A tryptophan on a target loop marks this site, with leucines and an arginine on the helices nearby. The target is an AAA domain-containing protein from Actinomycetes, possibly a single domain of it, and the binder is a 79-residue minibinder.

Target sequence: MITIVSGIPGAGKTTVSRLLADGWPRSVHLEGDRIGAEFIVRGLLQPGDEPVEESEAQLVLRRRNTALLADSFGSAGFEVVVDDVILWPGGLRLYLDLLPSRPIRFVVLAPQLDVVAQRDAGRSKHVFEQWRHLNDQLLRWTDQPGLRLDTSGLNAETTVRIIRQRWDEALIAS

Starting binder: MTDEEREYEEALAEFLALWDIIFGEPDSPKPTPELFTNADYITHWLIRLMDKHIAGEVTDEQLRKASAYLRIIKARAAQ

This is the structural model for those sequences.
Amino acid sequence: MITIVSGIPGAGKTTVSRLLADGWPRSVHLEGDRIGAEFIVRGLLQPGDEPVEESEAQLVLRRRNTALLADSFGSAGFEVVVDDVILWPGGLRLYLDLLPSRPIRFVVLAPQLDVVAQRDAGRSKHVFEQWRHLNDQLLRWTDQPGLRLDTSGLNAETTVRIIRQRWDEALIAS
Amino acid sequence: MTDEEREYEEALAEFLALWDIIFGEPDSPKPTPELFTNADYITHWLIRLMDKHIAGEVTDEQLRKASAYLRIIKARAAQ
């Protein structure tokens, strides 16, 4: 079984994903943004580096390798939690096209922006404004499938409990 | 104005013009120039640009132009 946890940076995806995975006896947590950087010894290109075709190919490879690991562990009977920033329909479709395993659940952590900014109060104003544009994109996705949770005022343990209570709402592919 | 400053300002202006085409939303404010002093912010938009291209929502030409401008902007921000 695959659960994809999304939200803007600072929404608590990594903490919630780890705690969610910790609730099963055999489980995996995959951080979607780490797979490429963890394995490439030489020739790593950051997004947008020249040649742009290669930096894009490495981004595609990161998505594909995340999906391959999720499918491999899922096929071996592990419960798999993937976290990534997926804020629009096309982004979710990229993952769904790569994941043959079923069922797939999708959960979006959507705390109010002022709560996210308050958690980062010692950081620069630029980090807050970055979240504003991302948050606006997420809010415009009004037909988002799966489960969307306003996690303002919730700790990670309470968030995980609510995800499990509303587990059937998160199902997007069977 | 130095040649480097001119290059940066031109790249930022060109990218913001493409922003409306690639990312523009009715009634949404554009990012301000001040946000482009943060390399992590720029990297996020490079990832979004490339994911949109992979998804078929951005043309090859838009990808090449926008990524080239963002790369110049990011180099300045990393200093």

Every structure and binding outcome here is computed, and none comes from an assay. Substitutions are always in the binder. Each mutant is built on and compared with the current lead, initially the starting binder.

## Mutant 1: N38L/D51G

Loop residue N38 grazes target Q130, while D51, on helix 3, forms a salt bridge with target R63 and rests against W88. Predicted affinity falls sharply, and no reliable binding mode emerges. Glycine removes the charge partner for R63 and may loosen the helix, though N38L could also contribute.

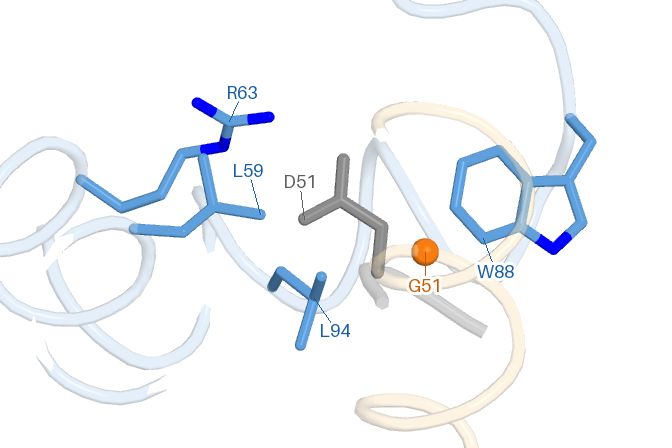
D51G laid onto the earlier pose near target R63 and W88, with the old side chain gray, the new one orange and target residues blue. The close-ups each come from a single predicted structure, whose polar contacts are dashed; only those that persist from model to model count as bonds in the text.

## Mutant 2: S67Y/K74Y

On helix 4, S67 lies at the fringe of target G48 and V52, and K74 at the fringe of Q46 and P47. The pair badly hurts predicted binding. The binder cannot be placed with confidence, perhaps because these rings need more room than the target loop allows.

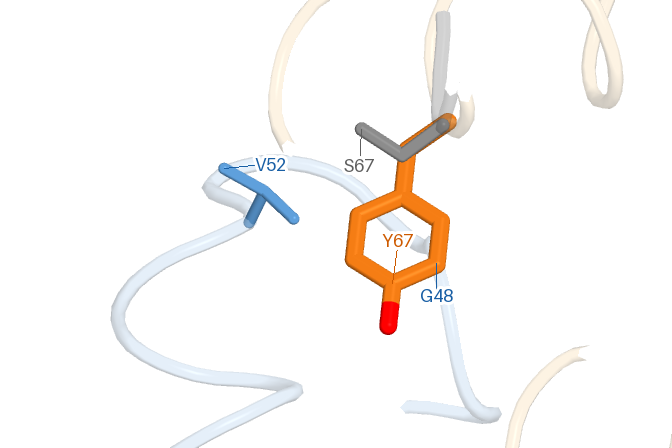
S67Y laid onto the earlier pose beside target G48 and V52.

## Mutant 3: Y41R/M50Y/K74T

Y41 leans on target Q130, M50 lies across target P47, S55, E56 and L59, and K74 skims the target's P47 loop. The model says these substitutions greatly weaken the interface. With no dependable pose, contacts cannot show which is responsible.

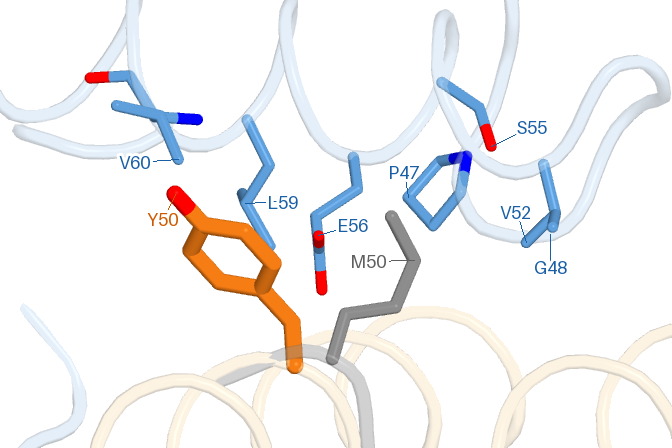
M50Y laid onto the earlier pose near target P47, S55, E56 and L59.

## Mutant 4: Y41D/R64K

Y41 contacts target Q130, and R64 pairs with target E53. The computed verdict is unfavorable. K64 keeps the salt bridge and D41 hydrogen-bonds to Q130 through backbone, but binder E25 loses its bridge to target R140. Giving up the ring at 41 is a plausible cost, although it is not tested alone.

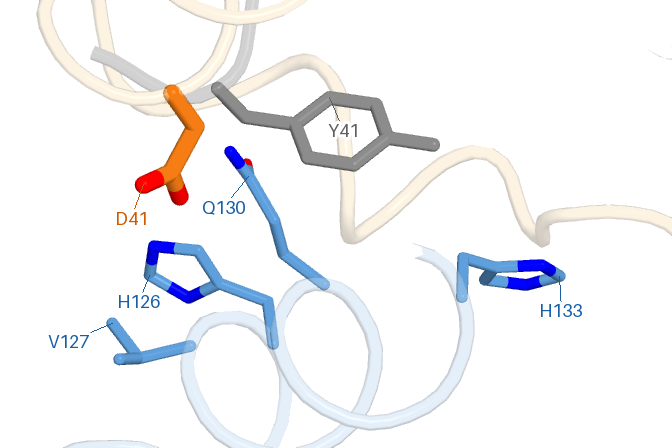
Y41D beside target V127, Q130 and H133.

## Mutant 5: L35F/Y41F/R48H

L35, on helix 2, only brushes target E129, Q130 and H133. Y41 meets target Q130, while R48 lies against target L134 and hydrogen-bonds to Q137. Predicted affinity improves, and this mutant becomes the current lead.

F35 settles against target Q130, F41 extends to V127 and W131, and H48 adds W88 while keeping L134 and the Q137 bond. The rings probably cover this partly nonpolar surface better, but the credit belongs to the set.

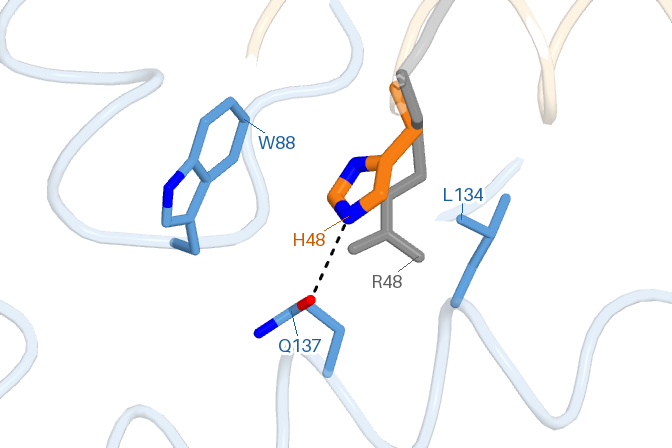
R48H among target W88, L134 and Q137.

## Mutant 6: D51E

D51 bridges to target R63 and sits against W88 and L94. Lengthening it hurts predicted binding. E51 keeps the salt bridge and gains a hydrogen bond to W88, but no longer touches L94. Charge alone is evidently not enough, and the shorter aspartate probably fits better.

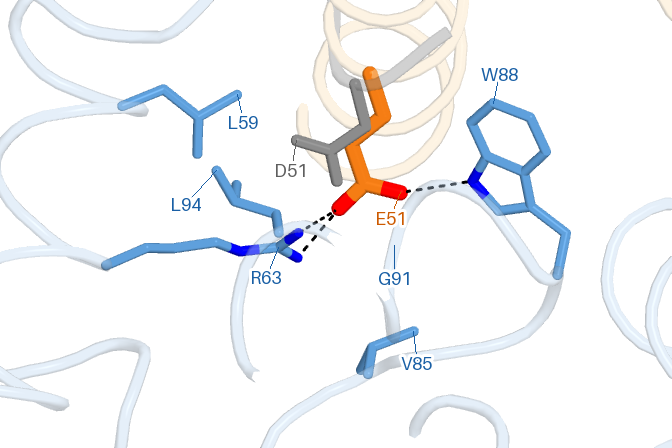
D51E near target R63, W88 and L94.

## Mutant 7: D51T/H53Y/S67W

D51 pairs with target R63, H53 hydrogen-bonds to target E56, and S67 bonds to the backbone of target G48. The model says the interface is much weaker. The binder adopts a different pose, with Y53 against target D120, V127 and W131, W67 against E129, Q130 and H133, and T51 hardly engaged. Losing the original polar anchors while adding bulk may explain the move.

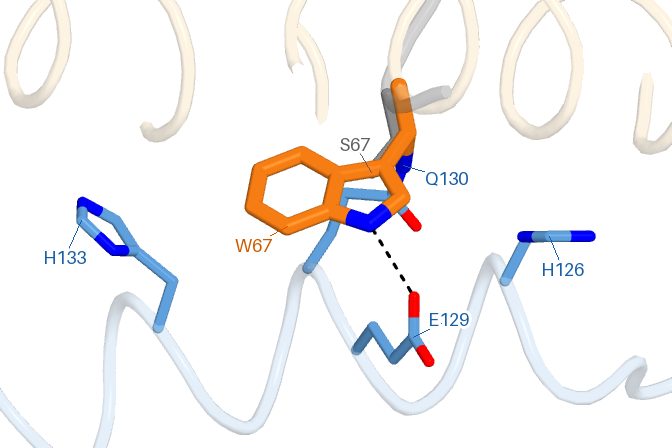
S67W near target E129, Q130 and H133, with the old binder laid onto the new pose.

## Mutant 8: F41Y/H48N/E57A

F41 contacts target V127, Q130 and W131. H48 touches target W88 and L134 and bonds to Q137, while loop residue E57 bonds to target W88. The computed verdict is strongly unfavorable.

Y41 trades V127 for L134, N48 retains only the Q137 bond, and A57 has no lasting contact. Stripping partners from W88 is a likely cost.

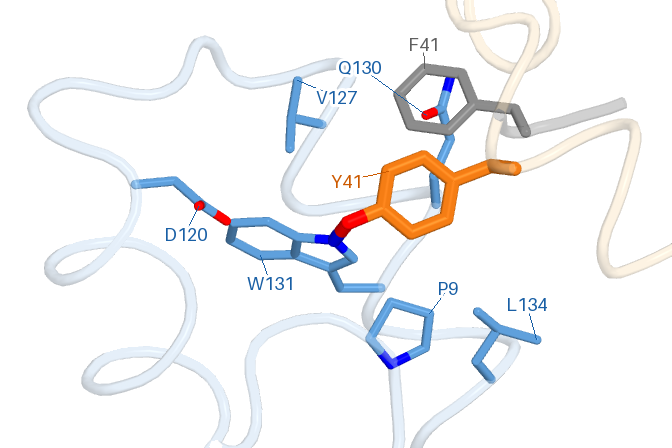
F41Y among target V127, Q130, W131 and L134.

## Mutant 9: A55L

A55, on helix 3, falls just short of firm contact with target W88 and L94. Predicted affinity improves, and A55L joins the current lead. Leucine reaches both residues and target G90, apparently filling a hydrophobic space that alanine leaves open. The gain comes even though binder F23 and E25 lose their bonds to target R140.

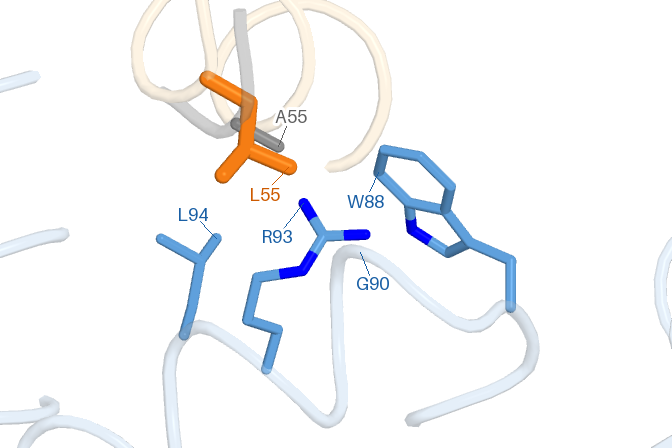
A55L beside target W88, G90 and L94.

## Mutant 10: T37D/H44Y/L63Y

T37 touches target H126, H44 lies against target V85 and L134 and bonds to Q137, and L63 meets target V52. This combination hurts predicted binding.

D37 gains a hydrogen bond to target H126 and Y63 one to E56, while Y44 adds P9. However, neither binder residue 44 nor H48 now bonds to target Q137, and binder K52 leaves W88. These losses may outweigh the gains, with no single substitution clearly at fault.

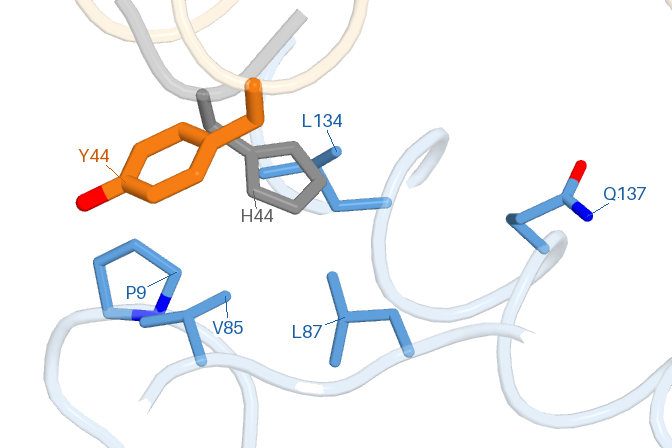
H44Y near target P9, V85, L134 and Q137.

## Mutant 11: L55M/E57R/R71H

L55 nestles against target W88, G90 and L94, and E57 now only grazes W88. R71 forms a salt bridge with target E50 and bonds to the G48 backbone. The model says the interface weakens greatly.

M55 exchanges L94 for P89, R57 finds no stable partner, and H71 keeps the backbone bond but not the salt bridge. Both the lost leucine contact and the lost charge pair could matter.

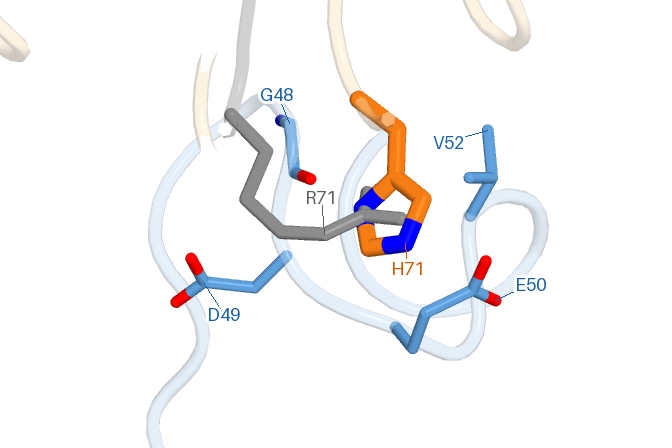
R71H beside target G48, E50 and V52.

## Mutant 12: P26D/M50R/L55W

The backbone of loop residue P26 bonds to target R140. M50 covers the target patch around P47 and L59, and L55 the one around W88 and L94. The computed verdict is strongly unfavorable, with no trustworthy pose. Arginine may bury a charge at 50, and tryptophan may overfill the space at 55.

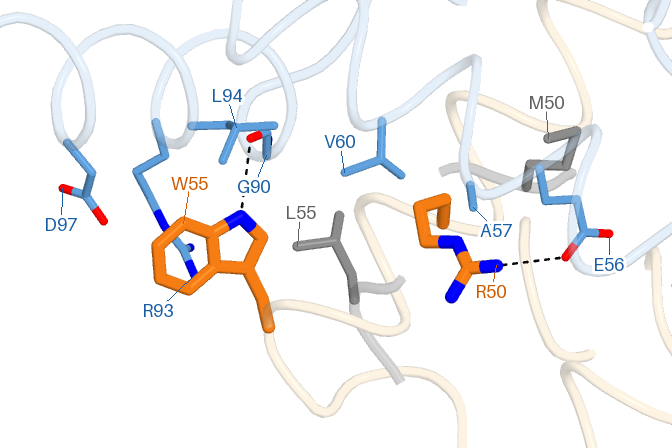
L55W and M50R with target E56, V60, G90 and L94 among the residues drawn.

## Mutant 13: L46M/R71Y

L46 rests on target P47 and G48, while R71 holds target E50 and the G48 backbone. Predicted affinity drops steeply. M46 keeps only P47, and Y71 lies along target G48, D49 and E50 without either of arginine's polar bonds. Binder K74 gains a bridge to target D49, which evidently does not compensate. As in mutant 11, this acidic loop seems to prefer arginine at 71.

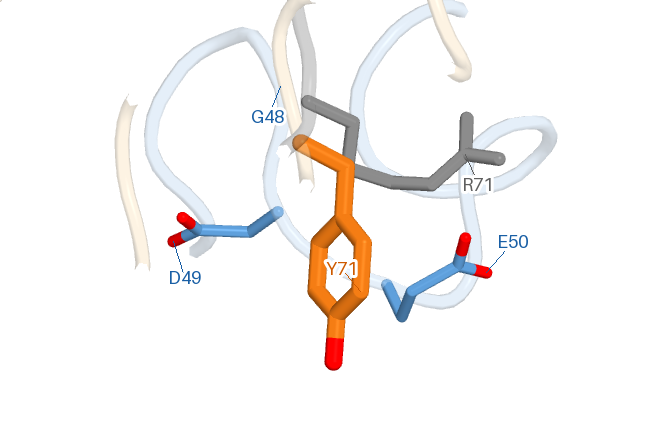
R71Y along target G48, D49 and E50, with the old binder laid onto the new pose.

## Mutant 14: S28T/I47P/H48R

S28 sits at the edge of target R140, I47 contacts target P47 and L59, and H48 bonds to target W88 and Q137. These substitutions severely hurt predicted binding, leaving no credible pose. Proline is the main suspect because it tends to break helices, and helix 3 carries much of the interface. Arginine at 48 is compatible with a pose in the starting binder.

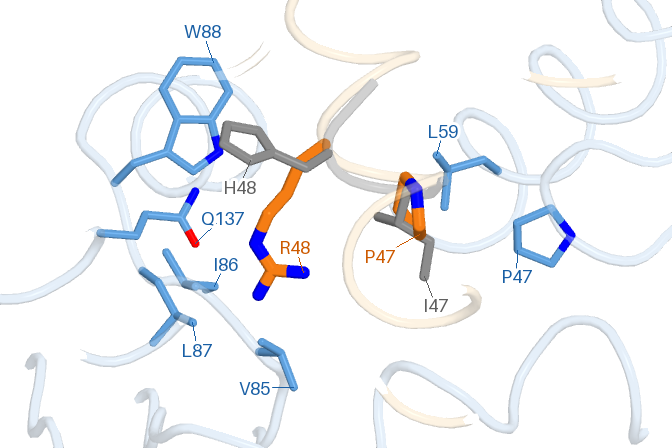
H48R and I47P laid onto the earlier pose near target P47, L59, W88 and Q137.

## Mutant 15: H44Y/M50F

H44 touches target V85 and L134 and bonds to Q137, while M50 spans target P47, S55, E56 and L59. The model says the interface strengthens, and both substitutions enter the current lead.

Y44 adds target L87 and F50 adds V52, each retaining the earlier contacts. The larger rings probably fill their nonpolar patches more completely. Unlike in mutant 10, Y44 keeps the Q137 bond, so its value may depend on the accompanying changes.

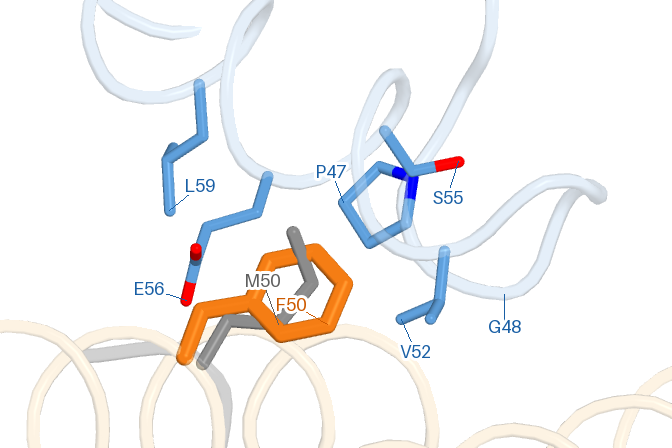
M50F among target P47, V52, S55, E56 and L59.

## Mutant 16: P26D/F35Y/L55M

P26 bonds through its backbone to target R140, F35 lies across target E129, Q130 and H133, and L55 meets target W88, G90 and L94. The computed verdict is strongly unfavorable.

D26 bonds to target Q137 instead, Y35 retains only E129, and M55 touches G90 and R93 but neither W88 nor L94. Methionine again misses L94, suggesting that branched leucine fits better, although L55M is never tested alone.

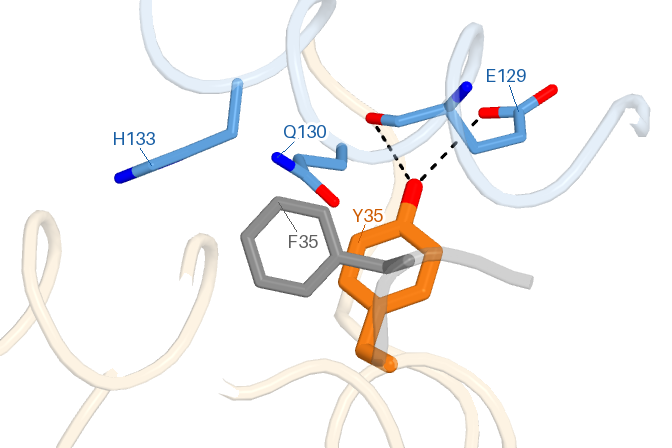
F35Y beside target E129, Q130 and H133.

## Mutant 17: Y44F/F50Y

Y44 contacts target V85, L87 and L134 and bonds to Q137, and F50 occupies the patch between target P47 and L59. Predicted affinity is about the same, so the current lead stays.

Both rings keep their packing partners. F44 loses the Q137 bond, while Y50 gains bonds to target S55 and the G48 backbone. Either the effects cancel or the rings matter more than their hydroxyls. Tyrosine can evidently fit at 50, so it need not be what undermines mutant 3.

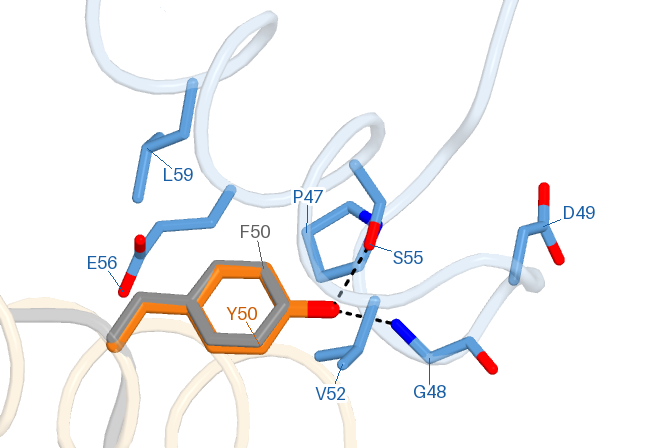
F50Y near target P47, G48, S55 and L59.

## Mutant 18: P31N

Loop residue P31 makes only slight contact with target H133. Replacing it hurts predicted binding. N31 has no persistent partner, and binder E25 and P26 lose target R140 while S28 loses D136, despite a new bridge from binder D27 to R140. Proline probably helps by holding the loop in shape.

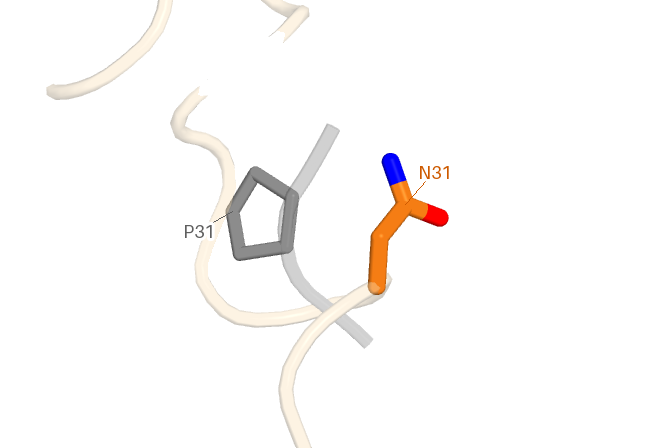
P31N with the old binder laid onto the new pose and no target residue close enough to be drawn.

## The overall best design

Mutant 15 is the best design, carrying L35F/Y41F/H44Y/R48H/M50F/A55L. Its modelled interface is confident, and it is predicted to bind far better than the starting binder.

Final binder: MTDEEREYEEALAEFLALWDIIFGEPDSPKPTPEFFTNADFITYWLIHLFDKHILGEVTDEQLRKASAYLRIIKARAAQ

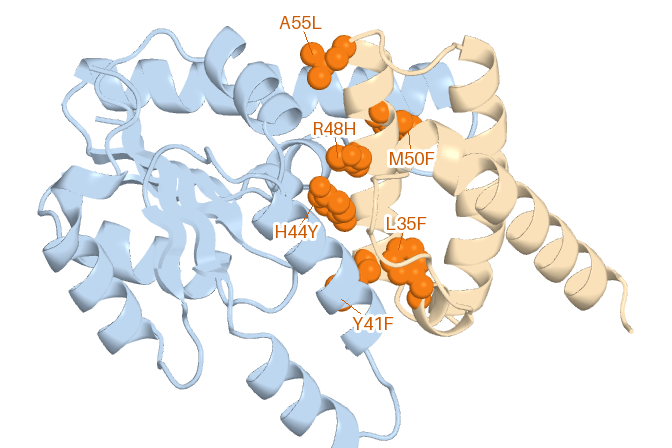
The whole final complex, with the target pale blue, the binder pale orange and side chains that differ from the start as orange spheres.

## What this target wants

The predictions favor an intact helix 3 with closely fitted nonpolar side chains. They support leucine at binder position 55 against target W88 and L94, phenylalanine or tyrosine at 50 between target P47 and L59, and an aromatic ring at 44 over target V85, L87 and L134. Phenylalanines at 35 and 41 cover the region around target Q130, and histidine at 48 links target W88 and Q137. Among these, only leucine 55 is shown to help on its own.

The favored polar anchors are a short aspartate at 51 for target R63 and, less certainly, arginine at 71 for target E50. Proline at 31 is worth keeping despite its slight contact.

The predictions argue against lengthening D51 and, on evidence from combined substitutions, against removing its charge, putting proline in helix 3, arginine at 50, methionine or tryptophan at 55, or large rings at 67. New hydrogen bonds do not reliably help when existing packing or anchors are lost.